# Mutations at an antibody interface with Gar1

The target is Gar1, an H/ACA RNA-protein complex protein from Nitrososphaerota, possibly represented here by a single domain. The binder is an antibody Fv whose heavy chain (HC) and light chain (LC) are each numbered sequentially. All structures and binding outcomes are computational estimates, and none has been measured.

Target sequence: MEEVGTVLRRARSGMVIVKLKREPKEGQVLCDSKGRPVGKVVEVFGPVRSPYASLMPKTDRVEGLLGEKVFTRD

Starting design: VH: EVQLVESGGGLVKPGGSLRLSCAASGFTVGEWYVNWVRQAPGKGLEWVGRIGEKEFDIPTDYAAPVKGRFTISRDDSKNTLYLQMNSLKSEDTAVYYCTTKSVEEGTYSLKAYWGQGTLVTVSS VL: QSVLTQPPSVSGAPGQRVTISCTGSSSKILSYYSVYWYQQLPGTAPKLIIYGDDDRPSGVPDRFSASKSGPSASLAITGLQAEDEADYYCQSSLSRVPIQTVFGTGTKVTVL

The starting HC lies across the target's Arg12–Ser13 loop and a hydrophobic strand surface formed by Met15, Ile17, Phe45 and Met56. The LC meets target Glu23, Glu26, Lys40 and Val48. Each candidate is compared with the baseline, the best design so far. Below, binder residues carry HC or LC, and unlabelled contact partners belong to Gar1.

## HC Trp32 to Tyr and LC Arg96 to Thr

Predicted affinity for this candidate falls sharply. In the baseline, HC Trp32 rests against Ser13, while LC Arg96 forms a salt bridge with Glu23, packs against Val44 and hydrogen-bonds to the Gly46 backbone. Threonine lacks arginine's reach and charge, a plausible cause, although the candidate yields no reliable pose to examine.

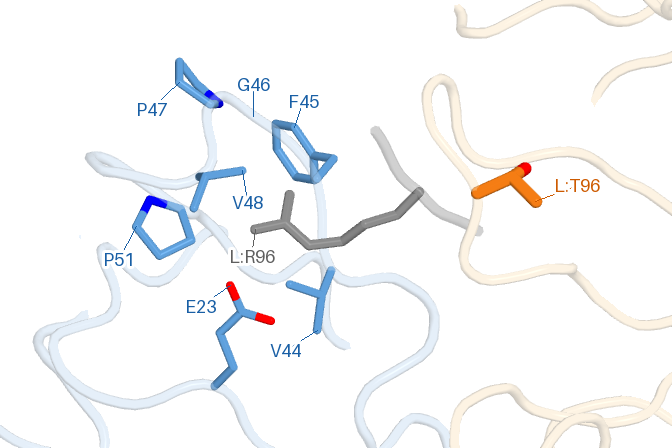
LC Arg96 to Thr, overlaid on the earlier pose near Glu23, Val44 and Gly46, with the old side chain gray, the new one orange and target residues blue. Only one of the repeated predictions is pictured each time, with dashes for its possible hydrogen bonds; a bond that most other predictions lack is treated as absent in the text.

## HC Glu105 to Arg, HC Thr107 to Lys and LC Asp53 to Asn

Following these mutations, the complex shows improved predicted binding. Neither HC position, both in CDR-H3, holds a steady contact before or after, and LC residue 53 only grazes Glu26 and Gly27 in either form. The contacts leave the gain unexplained, though removing a negative charge near Glu26 may ease repulsion. All three mutations enter the baseline.

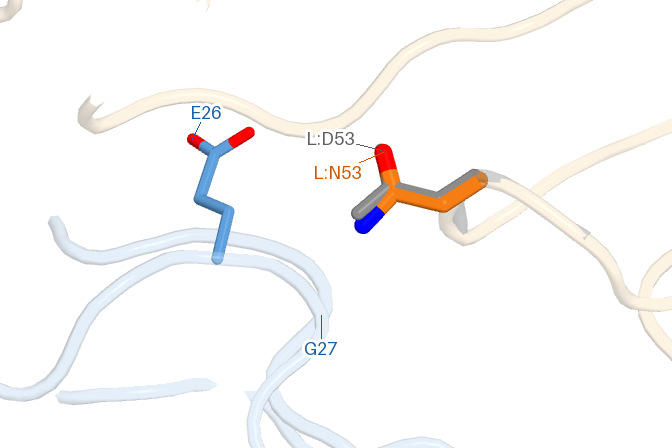
LC Asp53 to Asn beside target Glu26 and Gly27.

## HC Glu31 to Asp and HC Glu104 to Ala

This candidate gains predicted affinity. The shorter HC Asp31 preserves the packing and salt bridge with Arg12, while HC residue 104 has no stable partner either way. HC Tyr108 loses its packing against Pro57, so the contacts offer no evident reason for the improvement. Both mutations are carried forward.

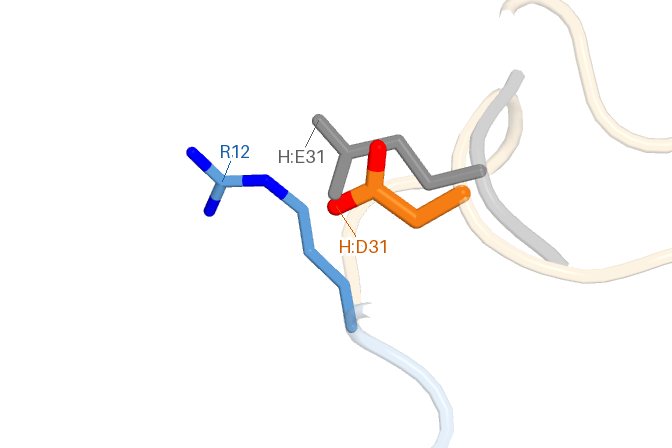
HC Glu31 to Asp beside target Arg12.

## HC Trp32 to Ser and HC Arg50 to Tyr

Predicted affinity drops steeply. The small HC Ser32 no longer reaches Ser13, and HC Tyr50 offers Glu43 a neutral hydrogen bond in place of a salt bridge. Either loss could outweigh the contacts that HC Tyr108 gains with Pro57 and the Thr59 backbone. The baseline is unchanged.

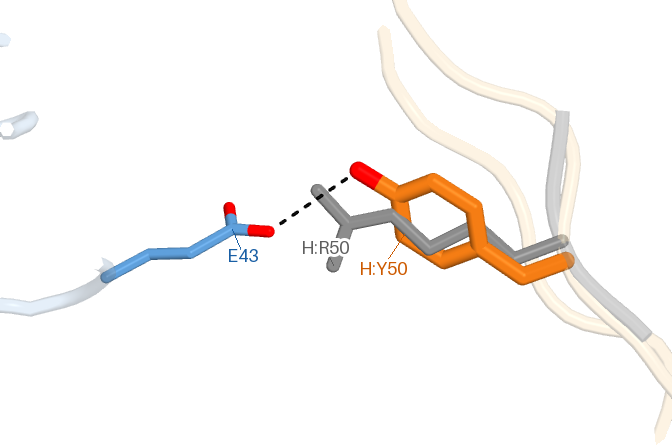
HC Arg50 to Tyr beside target Glu43.

## LC Tyr33 to Gly and LC Asn53 to Ser

With this pair, modelled binding is severely impaired, and no dependable pose emerges. Baseline LC Tyr33 packs against Glu26, whereas LC Asn53 merely brushes it. Glycine removes the ring and may loosen CDR-L1, making it the likelier cause. Neither mutation is kept.

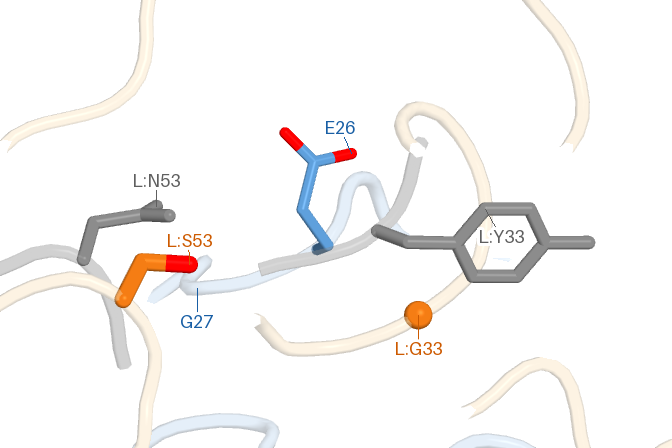
LC Tyr33 to Gly and LC Asn53 to Ser near target Glu26 and Gly27.

## HC Arg50 to Pro, HC Ser102 to His and LC Tyr36 to Ala

The candidate loses much of its predicted affinity. HC His102 still packs against Ser13, but HC Pro50 gives up the Glu43 salt bridge and LC Ala36 a faint contact with Val42. The pose shifts, separating HC Phe56 from Phe45 and removing the LC Tyr33 packing and LC Ser34 backbone hydrogen bond at Glu26. Proline may also distort its strand. The baseline stands.

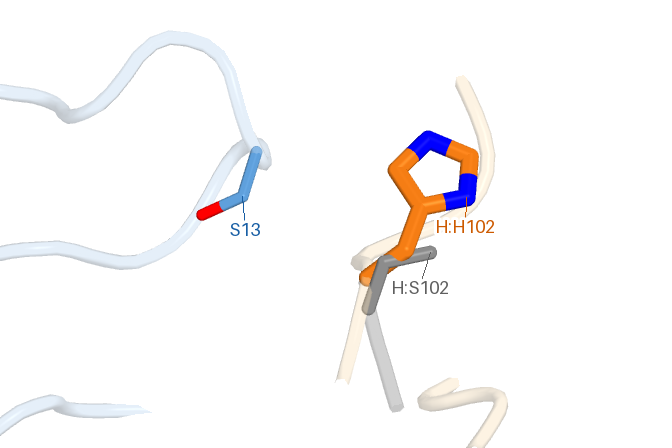
HC Ser102 to His beside target Ser13.

## HC Arg50 to Tyr and HC Ile58 to Leu

Predicted affinity is far lower, and the binder has no convincing placement. Leucine retains the hydrophobic character with which HC Ile58 meets Phe45, but branches differently. The tyrosine again removes the charge facing Glu43, a recurring loss that suggests this salt bridge matters, although no candidate isolates it. The pair is dropped.

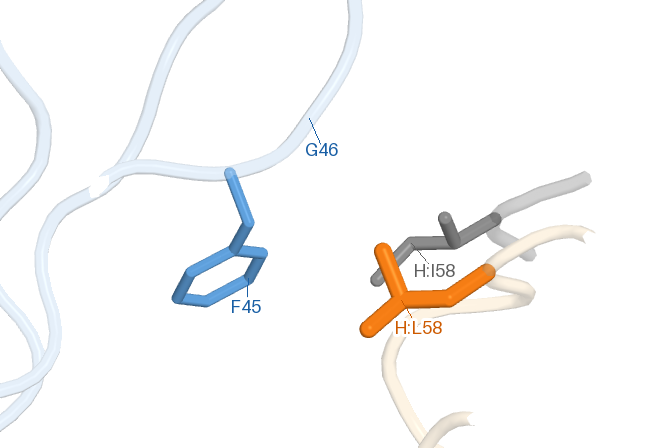
HC Ile58 to Leu near target Phe45 and Gly46.

## LC Tyr32 to Leu and LC Ser34 to Asp

After these mutations, computed binding is much weaker. LC Leu32 loses the tyrosine's packing against Lys25 and its backbone hydrogen bond with Glu26. LC Asp34 keeps a backbone hydrogen bond to Glu26, but replaces serine's hydrogen-bonding hydroxyl with a like charge that probably repels the glutamate. Contacts with Met15 and Lys40 also thin out, and the baseline is retained.

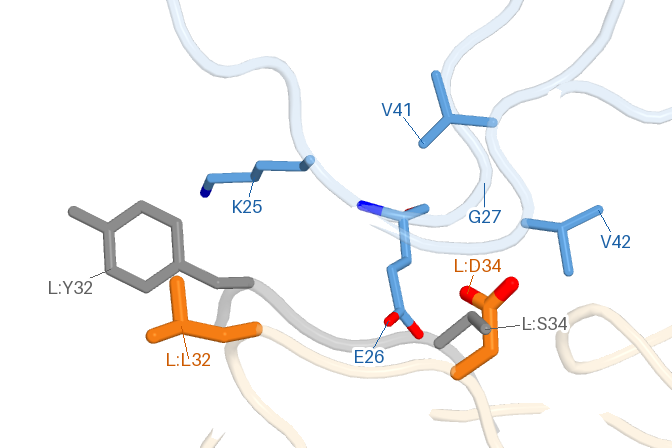
LC Ser34 to Asp and LC Tyr32 to Leu near target Lys25, Glu26 and Gly27.

## HC Val103 to Ile, LC Tyr51 to Val and LC Arg96 to Leu

This candidate suffers a large loss of predicted affinity and has no reliable pose. Baseline HC Val103 pairs backbones with Ser13 and nestles among Gly14, Met15, Met56 and Pro57, where isoleucine might be crowded. Valine may not reach Met56 as the framework residue LC Tyr51 does, and LC Leu96 cannot form a salt bridge with Glu23. Any of these could contribute, and none is kept.

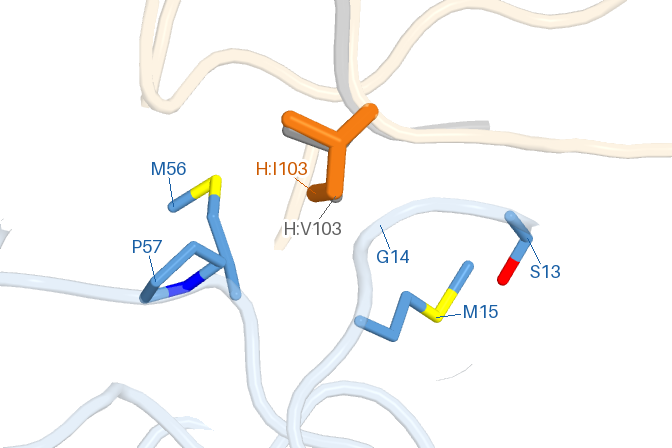
HC Val103 to Ile among target Ser13, Gly14, Met15, Met56 and Pro57.

## HC Trp32 to Phe, LC Tyr32 to Arg and LC Thr101 to Met

Predicted affinity goes up. HC Phe32 maintains the packing against Ser13 with a smaller ring. LC Arg32 gives up Lys25 but keeps the backbone hydrogen bond with Glu26, and LC residue 101 has no steady contact before or after. Added positive charge may suit the neighborhood of Glu23 and Glu26, although no new salt bridge appears. The three mutations together define the new baseline.

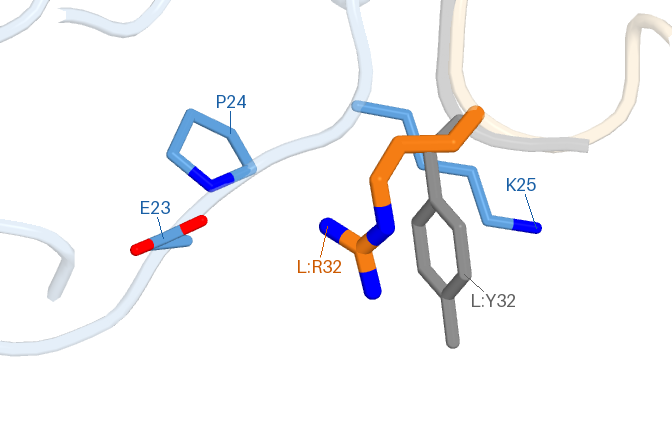
LC Tyr32 to Arg near target Glu23, Pro24 and Lys25.

## HC Ser102 to Leu, HC Tyr108 to Lys and LC Ser93 to Arg

Following these mutations, predicted binding is impaired. LC Arg93, at a previously uninvolved position, forms salt bridges with Glu26 and Glu43, while HC residue 102 still only skims Ser13. HC Lys108 forms a salt bridge with Asp60 but sacrifices tyrosine's hydrogen bonds there and its packing against Thr59 and Asp60. HC Val103 also loses Pro57. The new ion pairs may not repay the lost packing and the cost of shedding water. The baseline stays.

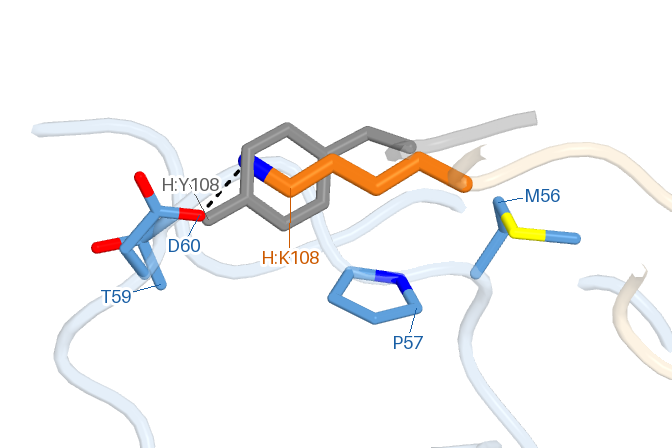
HC Tyr108 to Lys near target Pro57, Thr59 and Asp60.

## LC Ser95 to Arg and LC Val97 to Gly

The candidate loses predicted affinity by a wide margin. LC Arg95, replacing a serine with no steady partner, engages Glu23 and Val48, while LC Gly97 nearly abandons valine's packing against Val48. LC Arg96 loses Glu23 and Val44, and HC Arg50 loses Glu43. The new arginine appears to displace its neighbor, and added HC packing elsewhere seems not to compensate. Both mutations are discarded.

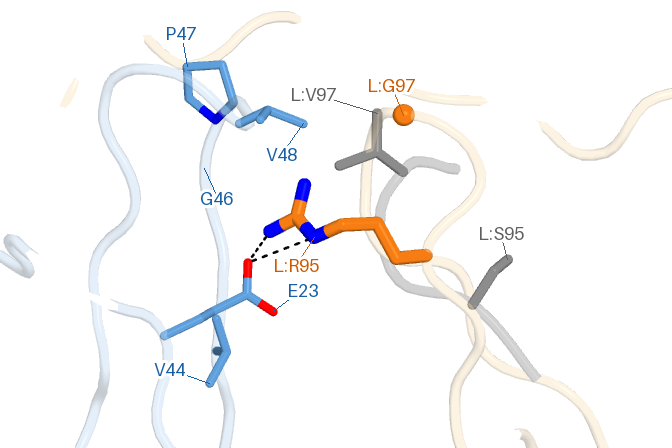
LC Ser95 to Arg and LC Val97 to Gly near target Glu23, Val44 and Val48.

## HC Asp31 to Trp, LC Ser34 to Thr and LC Arg96 to Val

Predicted affinity falls heavily, with no credible pose. Tryptophan and valine remove the charges that pair with Arg12 and Glu23, respectively. Threonine retains a hydroxyl for Glu26, though its methyl group could crowd the contact. The lost charges are plausible causes, and the baseline is unaltered.

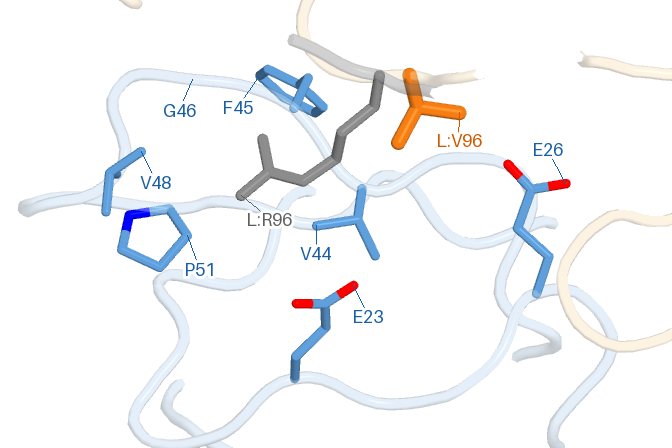
LC Arg96 to Val near target Glu23, Val44 and Gly46.

## HC Asp31 to Glu and LC Arg96 to Gly

With these mutations, modelled binding is greatly weakened and the pose is unresolved. HC Glu31 pairs with Arg12 in the starting design, so its return is unlikely to explain so large a loss. Suspicion falls on LC Gly96, which has no side chain to offer Glu23, Val44 or Gly46. Neither mutation is adopted.

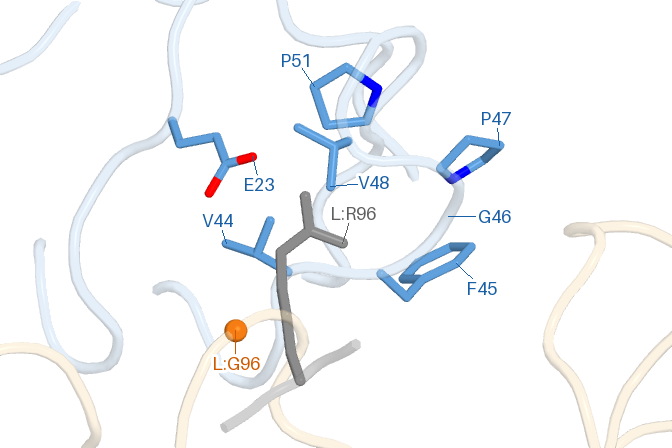
LC Arg96 to Gly, overlaid on the earlier pose near target Glu23, Val44 and Gly46.

## HC Phe32 to Tyr, HC Glu55 to Ser and LC Pro98 to Ser

This candidate loses a great deal of predicted affinity. HC Tyr32 still packs against Ser13, but HC Ser55 reduces the Arg9 salt bridge to a hydrogen bond. LC residue 98 makes no steady contact in either form, although proline may brace CDR-L3. The lost charge or rigidity could outweigh new contacts with Arg9, Glu23 and Val42. The baseline holds.

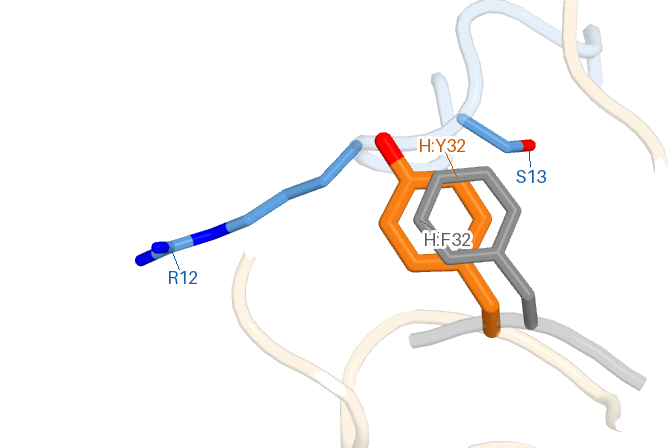
HC Phe32 to Tyr near target Arg12 and Ser13.

## The final design and what Gar1 asks of a binder

The best design carries HC Asp31, Phe32, Ala104, Arg105 and Lys107, with LC Arg32, Asn53 and Met101. Its predicted binding is far better than that of the starting design, and its interface is modelled with moderate confidence.

Final design: VH: EVQLVESGGGLVKPGGSLRLSCAASGFTVGDFYVNWVRQAPGKGLEWVGRIGEKEFDIPTDYAAPVKGRFTISRDDSKNTLYLQMNSLKSEDTAVYYCTTKSVARGKYSLKAYWGQGTLVTVSS VL: QSVLTQPPSVSGAPGQRVTISCTGSSSKILSRYSVYWYQQLPGTAPKLIIYGNDDRPSGVPDRFSASKSGPSASLAITGLQAEDEADYYCQSSLSRVPIQMVFGTGTKVTVL

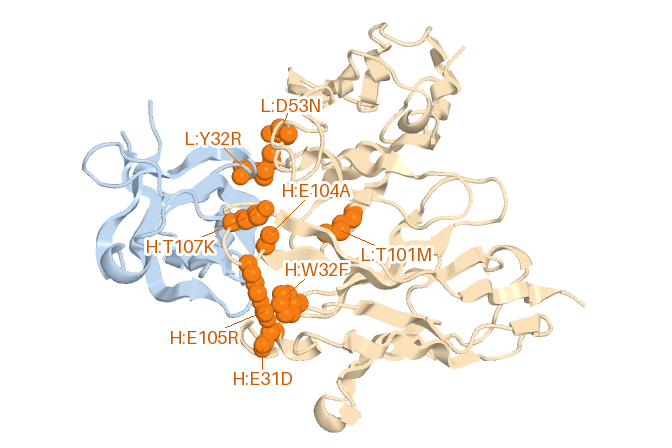
The final complex, with the target pale blue, the binder pale orange and side chains that differ from the start shown as orange spheres.

The predictions favor complementary charges around a hydrophobic center. Arginine is preferred at LC 96, facing Glu23, and at HC 50, facing Glu43, since every candidate that replaces either fares far worse. Acidic side chains at HC 31, HC 55, LC 54 and LC 55 meet Arg12, Arg9 and Lys40.

HC Phe56, Ile58, Val103 and Leu110, with LC Tyr51, cover the hydrophobic strands, and LC Val97 covers Val48. The favored design also has phenylalanine at HC 32 against Ser13, tyrosine at HC 108 against Thr59 and Asp60, and LC Tyr33 and Ser34 around Glu26.

Because the mutations come in groups, individual preferences remain inferences. Overall, the predictions favor conserving these contacts and removing acidic side chains that lack a partner. They disfavor negative charge beside Glu26, glycine in place of a packing side chain, and new salt bridges made at the expense of established contacts.